Q: The target is a response regulator receiver domain-containing protein from Chitinophaga: MTPSFLPGRFQNITRKKLLLIDADVCFGASLKEALAQVHYDVDWELDHKAALQRAQSTPYSLVLMDDHVHGTAVPELIREMQHPHKPQIIVYGTALIATEEEDCIAAGATGFLTKCTDDISSLVIKIIGLTARPNFPCDN

The starting binder is a nanobody, numbered sequentially along its chain: QVQLVESGGGLVQPGGRLRLSCAASGFTSPPHLMQWYRQSPGTERELVAAILISSGSTDYGDSVKGRFTISRDNAKTTVYLEMNSLKPEDTATYYCSAFDDGDHYWGRGTQVTVSS

Computed backbone of the complex, before any changes:
């Protein structure tokens, strides 16, 4: 037997961490499962206060949040979640008011997506597309 | 190292057809998602088509639905874009992209020009 075992090596340490904020238990569970199939390590919170505490203590690469949040302004939540780890932040929802999307982008969101509850695969594909923003040195 | 190589671009008349290919190499296993994007000068890159490699689920940009079809080979290392009923507004550089474990990989692109 060869003693070639390397201590501390784990197969999935490179998986990106994602924080999902959605109080809809059925949709949130389905979305979490679909995101895990593309190898995100998904933490799911129903409450925005608990989610903010997690985002401040854990270096998430992506925060994904519903645009319907009681008791807080979504743009303010976006600003608070950038500290200290500066995750990408995507909001999804109905986008009924154009100024809501503009305010989220101005607060630092990577993008805003229309929620489609009957095609979660399409939503996952669109989420991944937004994270693919070019890493080009100019303008972005 | 990881490589994505596009081929099949060219000049075609309106109403014509083309088939693009993207060969992926250097991945330990097939990537989770493969996509086609396009970009015209002065515009932002837009999603054209995507396929989740394990399930085969697909999605398309609104402007190409019904005209373009994304598919994969049996080995799941090559994806194709069948482009039918081509229009001048489809003129762009087409880029293959792969998503694997939270990272994005890009090909160098292939030019498609549709002119009458």
């Amino acid at each position: 037997m060869t003693p070639s075992f390397l201590p501390g090596r784990f197969q999935n340490i490179t998986r990106k961490k994602l924080l999902l904020i959605d109080a809809d238990v059925c949709f949130g569970a389905s979305l979490k499962e679909a995101l895990a199939q593309v190898h995100y390590d998904v933490d799911w919170e129903l409450d925005h206060k608990a989610a903010l505490q997690r985002a401040q203590s854990t270096p998430y690469s992506l925060v994904l949040m519903d645009d319907h949040v009681h008791g807080t302004a979504v743009p303010e939540l976006i600003r608070e979640m950038q500290h200290p780890h500066k995750p990408q932040i995507i909001v999804y929802g109905t986008a009924l008011i154009a100024t809501e999307e503009e305010d989220c982008i101005a607060a630092g969101a990577t993008g805003f997506l229309t929620k489609c509850t009957d095609d979660i695969s399409s939503l996952v594909i669109k989420i991944i597309g937004l994270t693919a923003r070019p890493n080009f040195p100019c303008d972005n | 190292q990881v490589q994505l190589v596009e081929s099949g671009g060219g000049l075609v008349q309106p109403g014509g057809r083309l088939r693009l290919s993207c060969a992926a190499s250097g991945f330990t296993s097939p990537p989770h998602l493969m996509q086609w994007y396009r970009q015209s000068p002065g515009t932002e890159r837009e999603l054209v088509a995507a396929i989740l490699i394990s399930s085969g689920s697909t999605d398309y940009g609104d402007s190409v639905k019904g005209r373009f079809t994304i598919s994969r080979d049996n080995a799941k290392t090559t994806v194709y874009l069948e482009m039918n009923s081509l229009k001048p507004e489809d003129t762009a550089t087409y880029y293959c992209s792969a998503f694997d474990d939270g990272d994005h990989y890009w090909g160098r692109g292939t030019q498609v020009t549709v002119s009458s």

A: Every structure and effect described here is computed by a predictive model, not measured.

Q: Characterise the binding outcome of the first trial, L52→Q/H104→T.

A: Greatly impaired binding is predicted. In the starting design, CDR2 residue L52 rests against target I125. In CDR3, H104 lies against target I128 and A132, and hydrogen bonds to T131 and the backbone of I128. The variant cannot be placed reliably, so its contacts are unknown. Losing either the hydrophobic leucine or the histidine's reach could be costly, but this trial cannot separate them. The starting design remains the parent.

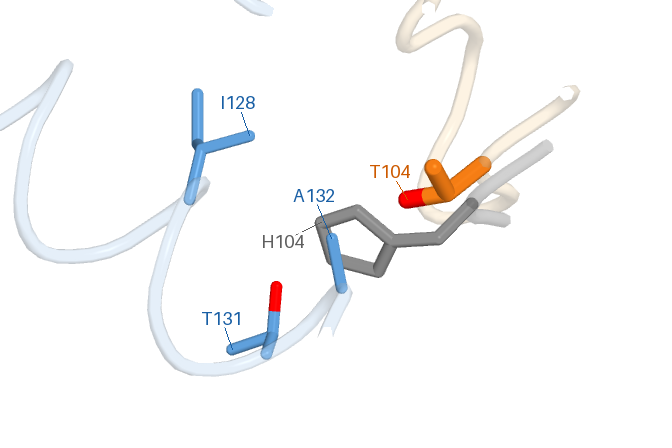
H104→T beside target I128, T131 and A132, with the old side chain gray, the new one orange and target residues blue. Dashes in these pictures mark polar contacts in a single prediction; only those that persist from model to model count as bonds in the text.

Q: Might the L33→F variant be expected to bind the target more poorly?

A: Yes, poorer binding is expected. Both side chains at this CDR1 position touch I125 and I128 on a target helix. Although binder F99 gains target V38, framework R45 loses its hydrogen bond to target A132 and its contact with P134, and framework W106 leaves A132. The larger ring may disturb how the binder sits. The parent stays.

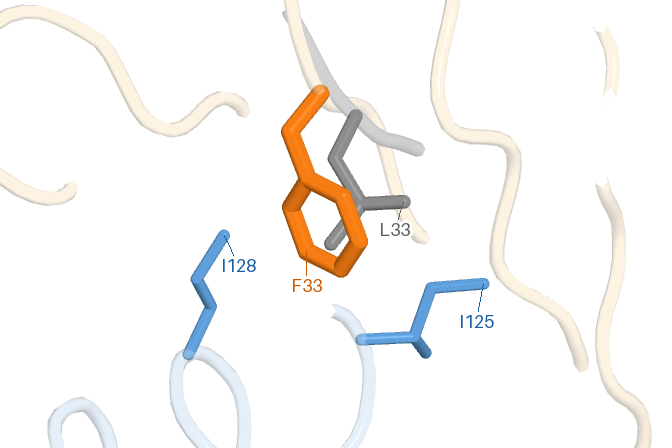
L33→F with target I125 and I128.

Q: Does A50→S help or hurt?

A: It hurts predicted binding. This CDR2 residue still touches target I125, and binder D101 gains packing against target H39. However, binder D59 loses its polar links to target S122 and K126, and binder W106 loses target A132. A hydroxyl may be poorly suited beside the hydrophobic isoleucine, and alanine is retained.

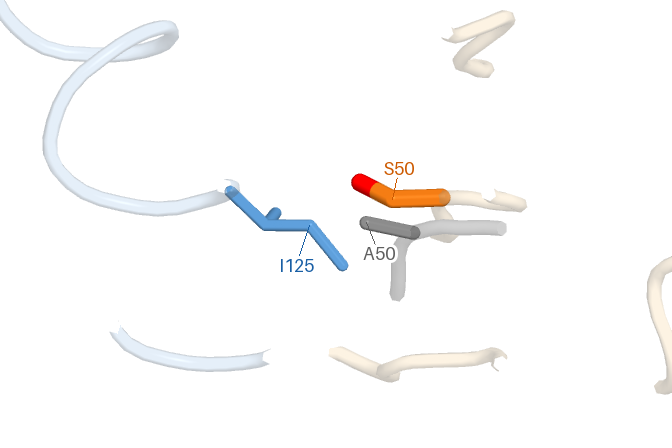
A50→S next to target I125.

Q: Would D59→L strengthen how the binder grips the target?

A: No, modelled binding stays roughly where it was. The CDR2 aspartate hydrogen bonds to target S122 and forms a salt bridge with K126. Leucine instead lies against target I125 and K126, in a shifted pose that costs binder R45 its hydrogen bond to target A132 and its contact with P134. Nonpolar packing may compensate for the missing polar links. The parent is unchanged.

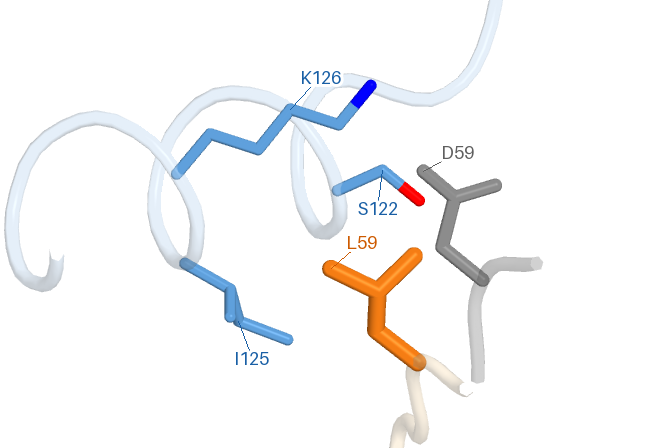
D59→L with target S122, I125 and K126.

Q: Characterise the binding outcome of L33→E/G102→Q.

A: Severely impaired binding is predicted, with no dependable pose. In the parent, L33 meets target I125 and I128, while G102 in CDR3 only grazes target K16. A charge beside two isoleucines is plausibly unfavorable, and replacing glycine could strain the loop. Neither change can be blamed alone, and neither is kept.

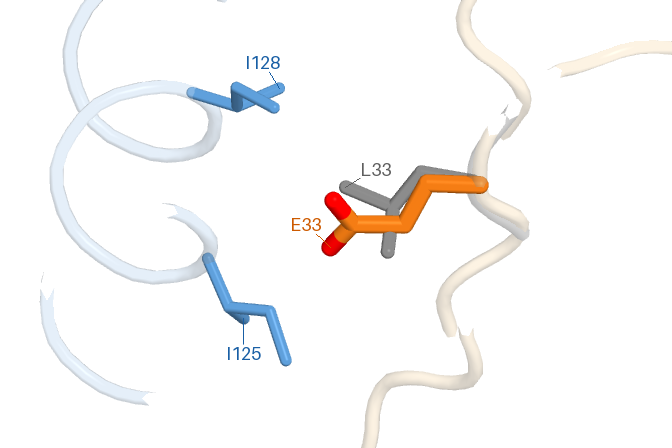
L33→E near target I125 and I128, with the variant laid onto the parent's pose.

Q: Might the D101→S variant be expected to bind more poorly?

A: No; predicted binding is similar. The CDR3 aspartate's hydrogen bond to target H39 disappears. In an altered pose, serine touches target R15 and makes backbone-to-backbone hydrogen bonds with K16 and V38. Binder T28 and F99 gain target F10 and V38 respectively, while binder R45 loses target P134. These exchanges seem to balance, and the parent stands.

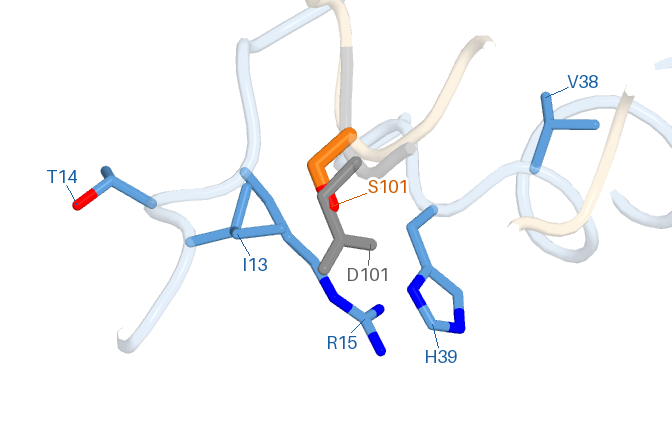
D101→S among target I13, T14, R15, V38 and H39, with the parent laid onto the new pose.

Q: Does L33→A help or hurt?

A: It helps, according to the prediction. Alanine gives up leucine's packing against target I125 and only brushes I128. Meanwhile, binder L52 reaches target V124 and binder S57 hydrogen bonds to target S121, although binder H32 and R45 lose their hydrogen bonds to target H39 and A132. A small side chain may let CDR2 settle against the helix, which would also fit the setback with phenylalanine. This variant becomes the parent.

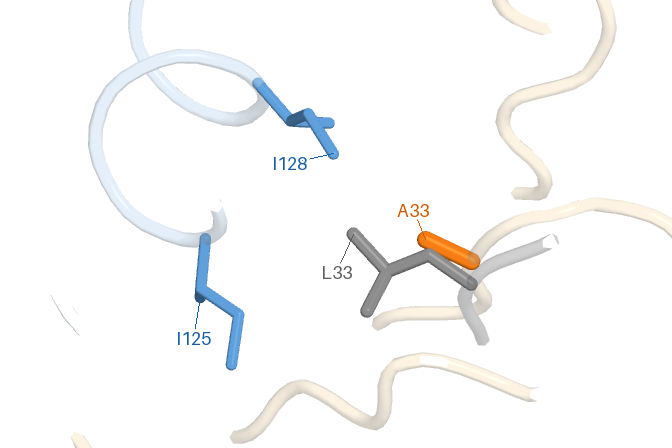
L33→A beside target I125 and I128.

Q: Would L52→M strengthen the grip?

A: No, it sharply weakens the predicted grip. Leucine nestles against target S121, V124 and I125, whereas methionine contacts V38, I125 and I128. Binder H32 regains its hydrogen bond to target H39, but CDR2 loosens: A50 leaves target I125, and S57 and D59 lose their hydrogen bonds to target S121 and S122. Hydrophobicity alone appears insufficient here, and leucine's branched shape probably matters. Leucine stays.

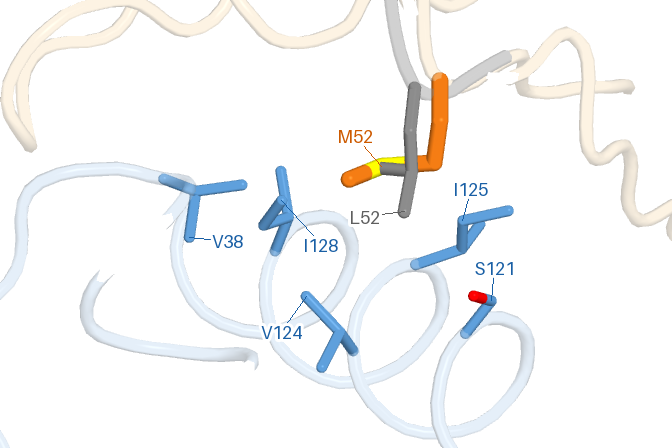
L52→M with target V38, S121, V124, I125 and I128.

Q: Characterise the binding outcome of S57→A/G102→S.

A: Impaired binding is expected. Without its hydroxyl, CDR2 position 57 loses the hydrogen bond to target S121 and scarcely reaches S121 or I125. Binder S102 now touches target K16 and hydrogen bonds to it through its own backbone, while binder H32 recovers its bond to target H39. This trial alone cannot assign the loss to either change, and both are dropped.

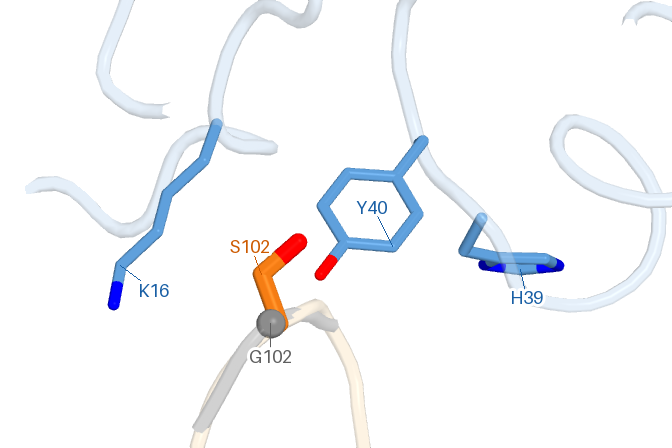
G102→S in the double variant, with target K16, H39 and Y40.

Q: Might G102→S alone be expected to bind more poorly?

A: Yes, poorer binding is predicted. Serine again makes the backbone hydrogen bond to target K16, and it packs against both K16 and Y40. These added contacts do not explain the loss; perhaps the loop needs glycine's flexibility. The change is harmful even with binder S57 intact, so glycine remains.

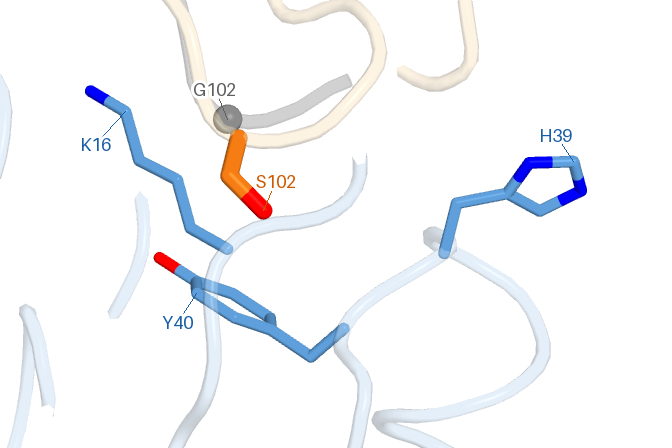
G102→S alone, with target K16, H39 and Y40.

Q: Does D100→Y help or hurt?

A: It helps computed binding. The CDR3 aspartate has no consistent target partner, tyrosine only skims target I13, and binder W106 loses target A132. The contacts offer little explanation, though removing a charge or reshaping the loop might contribute. The change joins L33→A in the parent.

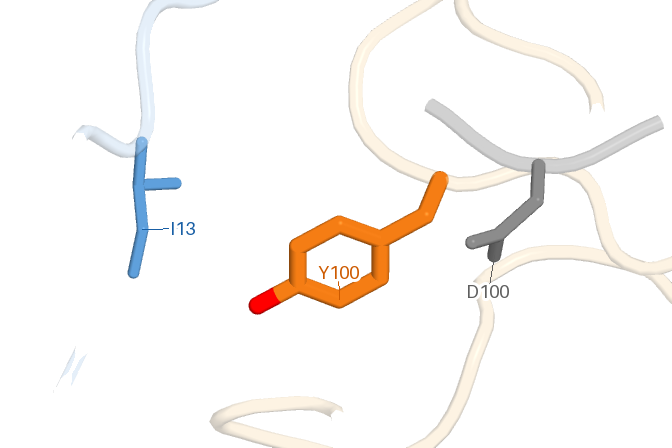
D100→Y near target I13.

Q: Would T28→P/H32→Q strengthen the grip?

A: Yes, it strengthens predicted binding. Both changes lie in CDR1, and the pose moves. Proline gives up threonine's contact with target F10. Glutamine keeps histidine's packing against target V38 and H39 and adds a hydrogen bond to H39. That bond may help, as may a stiffer loop from proline, but their contributions cannot be separated. Both are carried forward.

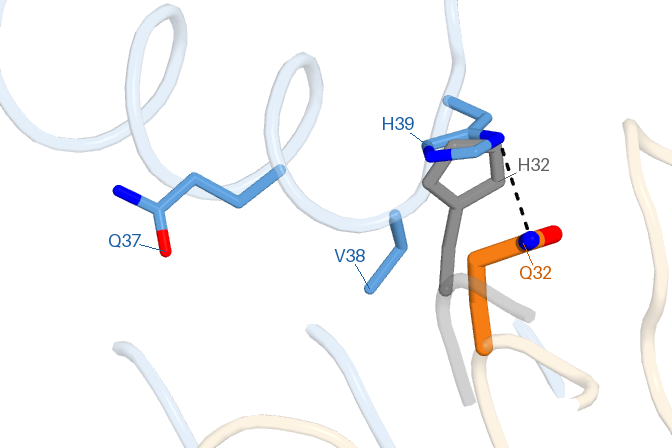
H32→Q with target Q37, V38 and H39.

Q: Characterise the binding outcome of D101→T.

A: Essentially unchanged binding is predicted. Threonine loses the hydrogen bond to target H39 and makes only glancing contact with I13, K16 and H39. The binder repositions, bringing its V2, F27 and Y100 against target F10. As with serine here, new contacts may offset the lost bond. The parent is retained.

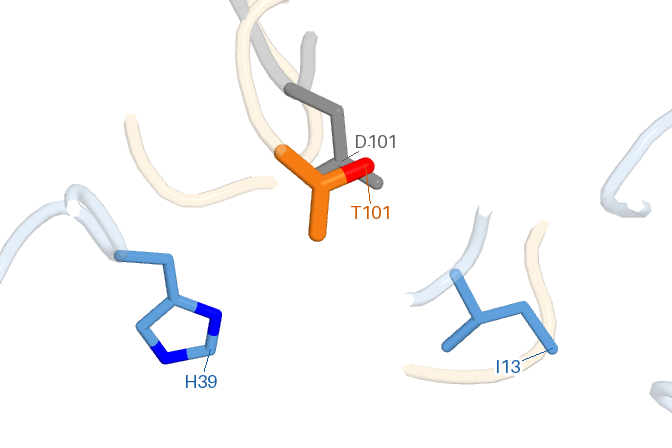
D101→T near target I13 and H39.

Q: Might the D103→P variant be expected to bind more poorly?

A: Yes, weaker binding is expected. The CDR3 aspartate forms a salt bridge with target K16, which proline hardly touches. Binder V2 and Y100 gain target F10, apparently without making up the difference. The lost charge pair is a likely cause, although proline also restricts the backbone. Aspartate stays.

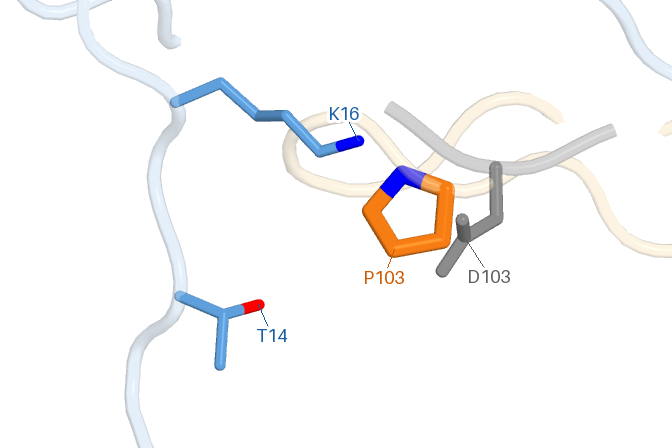
D103→P beside target T14 and K16.

Q: Does D59→S/D103→T help or hurt?

A: It hurts modelled binding. Binder S59 still touches target I125 but lacks the hydrogen bond to S122 and the salt bridge with K126. Binder T103 loses the salt bridge with target K16. Elsewhere, binder W106 regains target A132, and binder L52 loses target V124. Removing both charge pairs plausibly costs binding, though each change's share is unknown. Neither is kept.

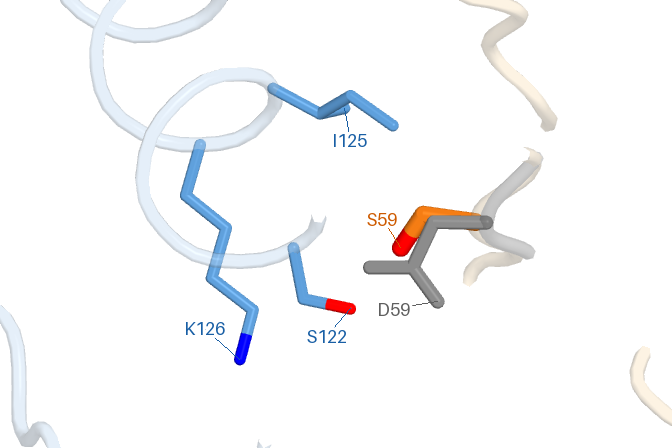
D59→S with target S122, I125 and K126.

Q: Which design comes out best overall?

A: The one carrying T28→P/H32→Q/L33→A/D100→Y, which has a confidently modelled interface and is predicted to bind far better than the start: QVQLVESGGGLVQPGGRLRLSCAASGFPSPPQAMQWYRQSPGTERELVAAILISSGSTDYGDSVKGRFTISRDNAKTTVYLEMNSLKPEDTATYYCSAFYDGDHYWGRGTQVTVSS

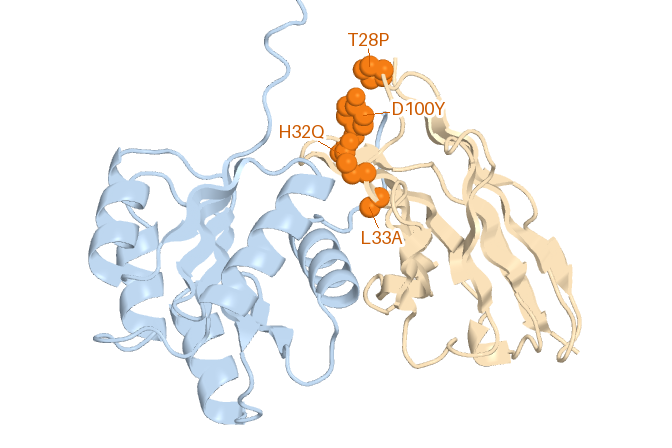
The final complex, with the target pale blue, the binder pale orange and side chains that differ from the start as orange spheres.

Q: What does this target want from a binder?

A: The predictions favor well-fitted hydrophobic side chains against the target helix bearing V124, I125 and I128: alanine at binder position 50 and leucine at 52, with a small alanine at 33. Binder F99 covers target V38, Y40 and I128, and binder H104 packs and hydrogen bonds at the helix end, though neither is tested alone.

Around that core, they favor binder D103 opposite target K16, glycine at binder position 102, tyrosine at 100, and the P28/Q32 pair, whose glutamine bonds to target H39. Binder D59 pairs with target K126, but leucine does about as well there in the starting design, and binder position 101 tolerates serine or threonine.

In the binder, the predictions argue against bulk, and possibly charge, at 33, serine at 50 or 102, methionine at 52, and giving up the aspartate at 103.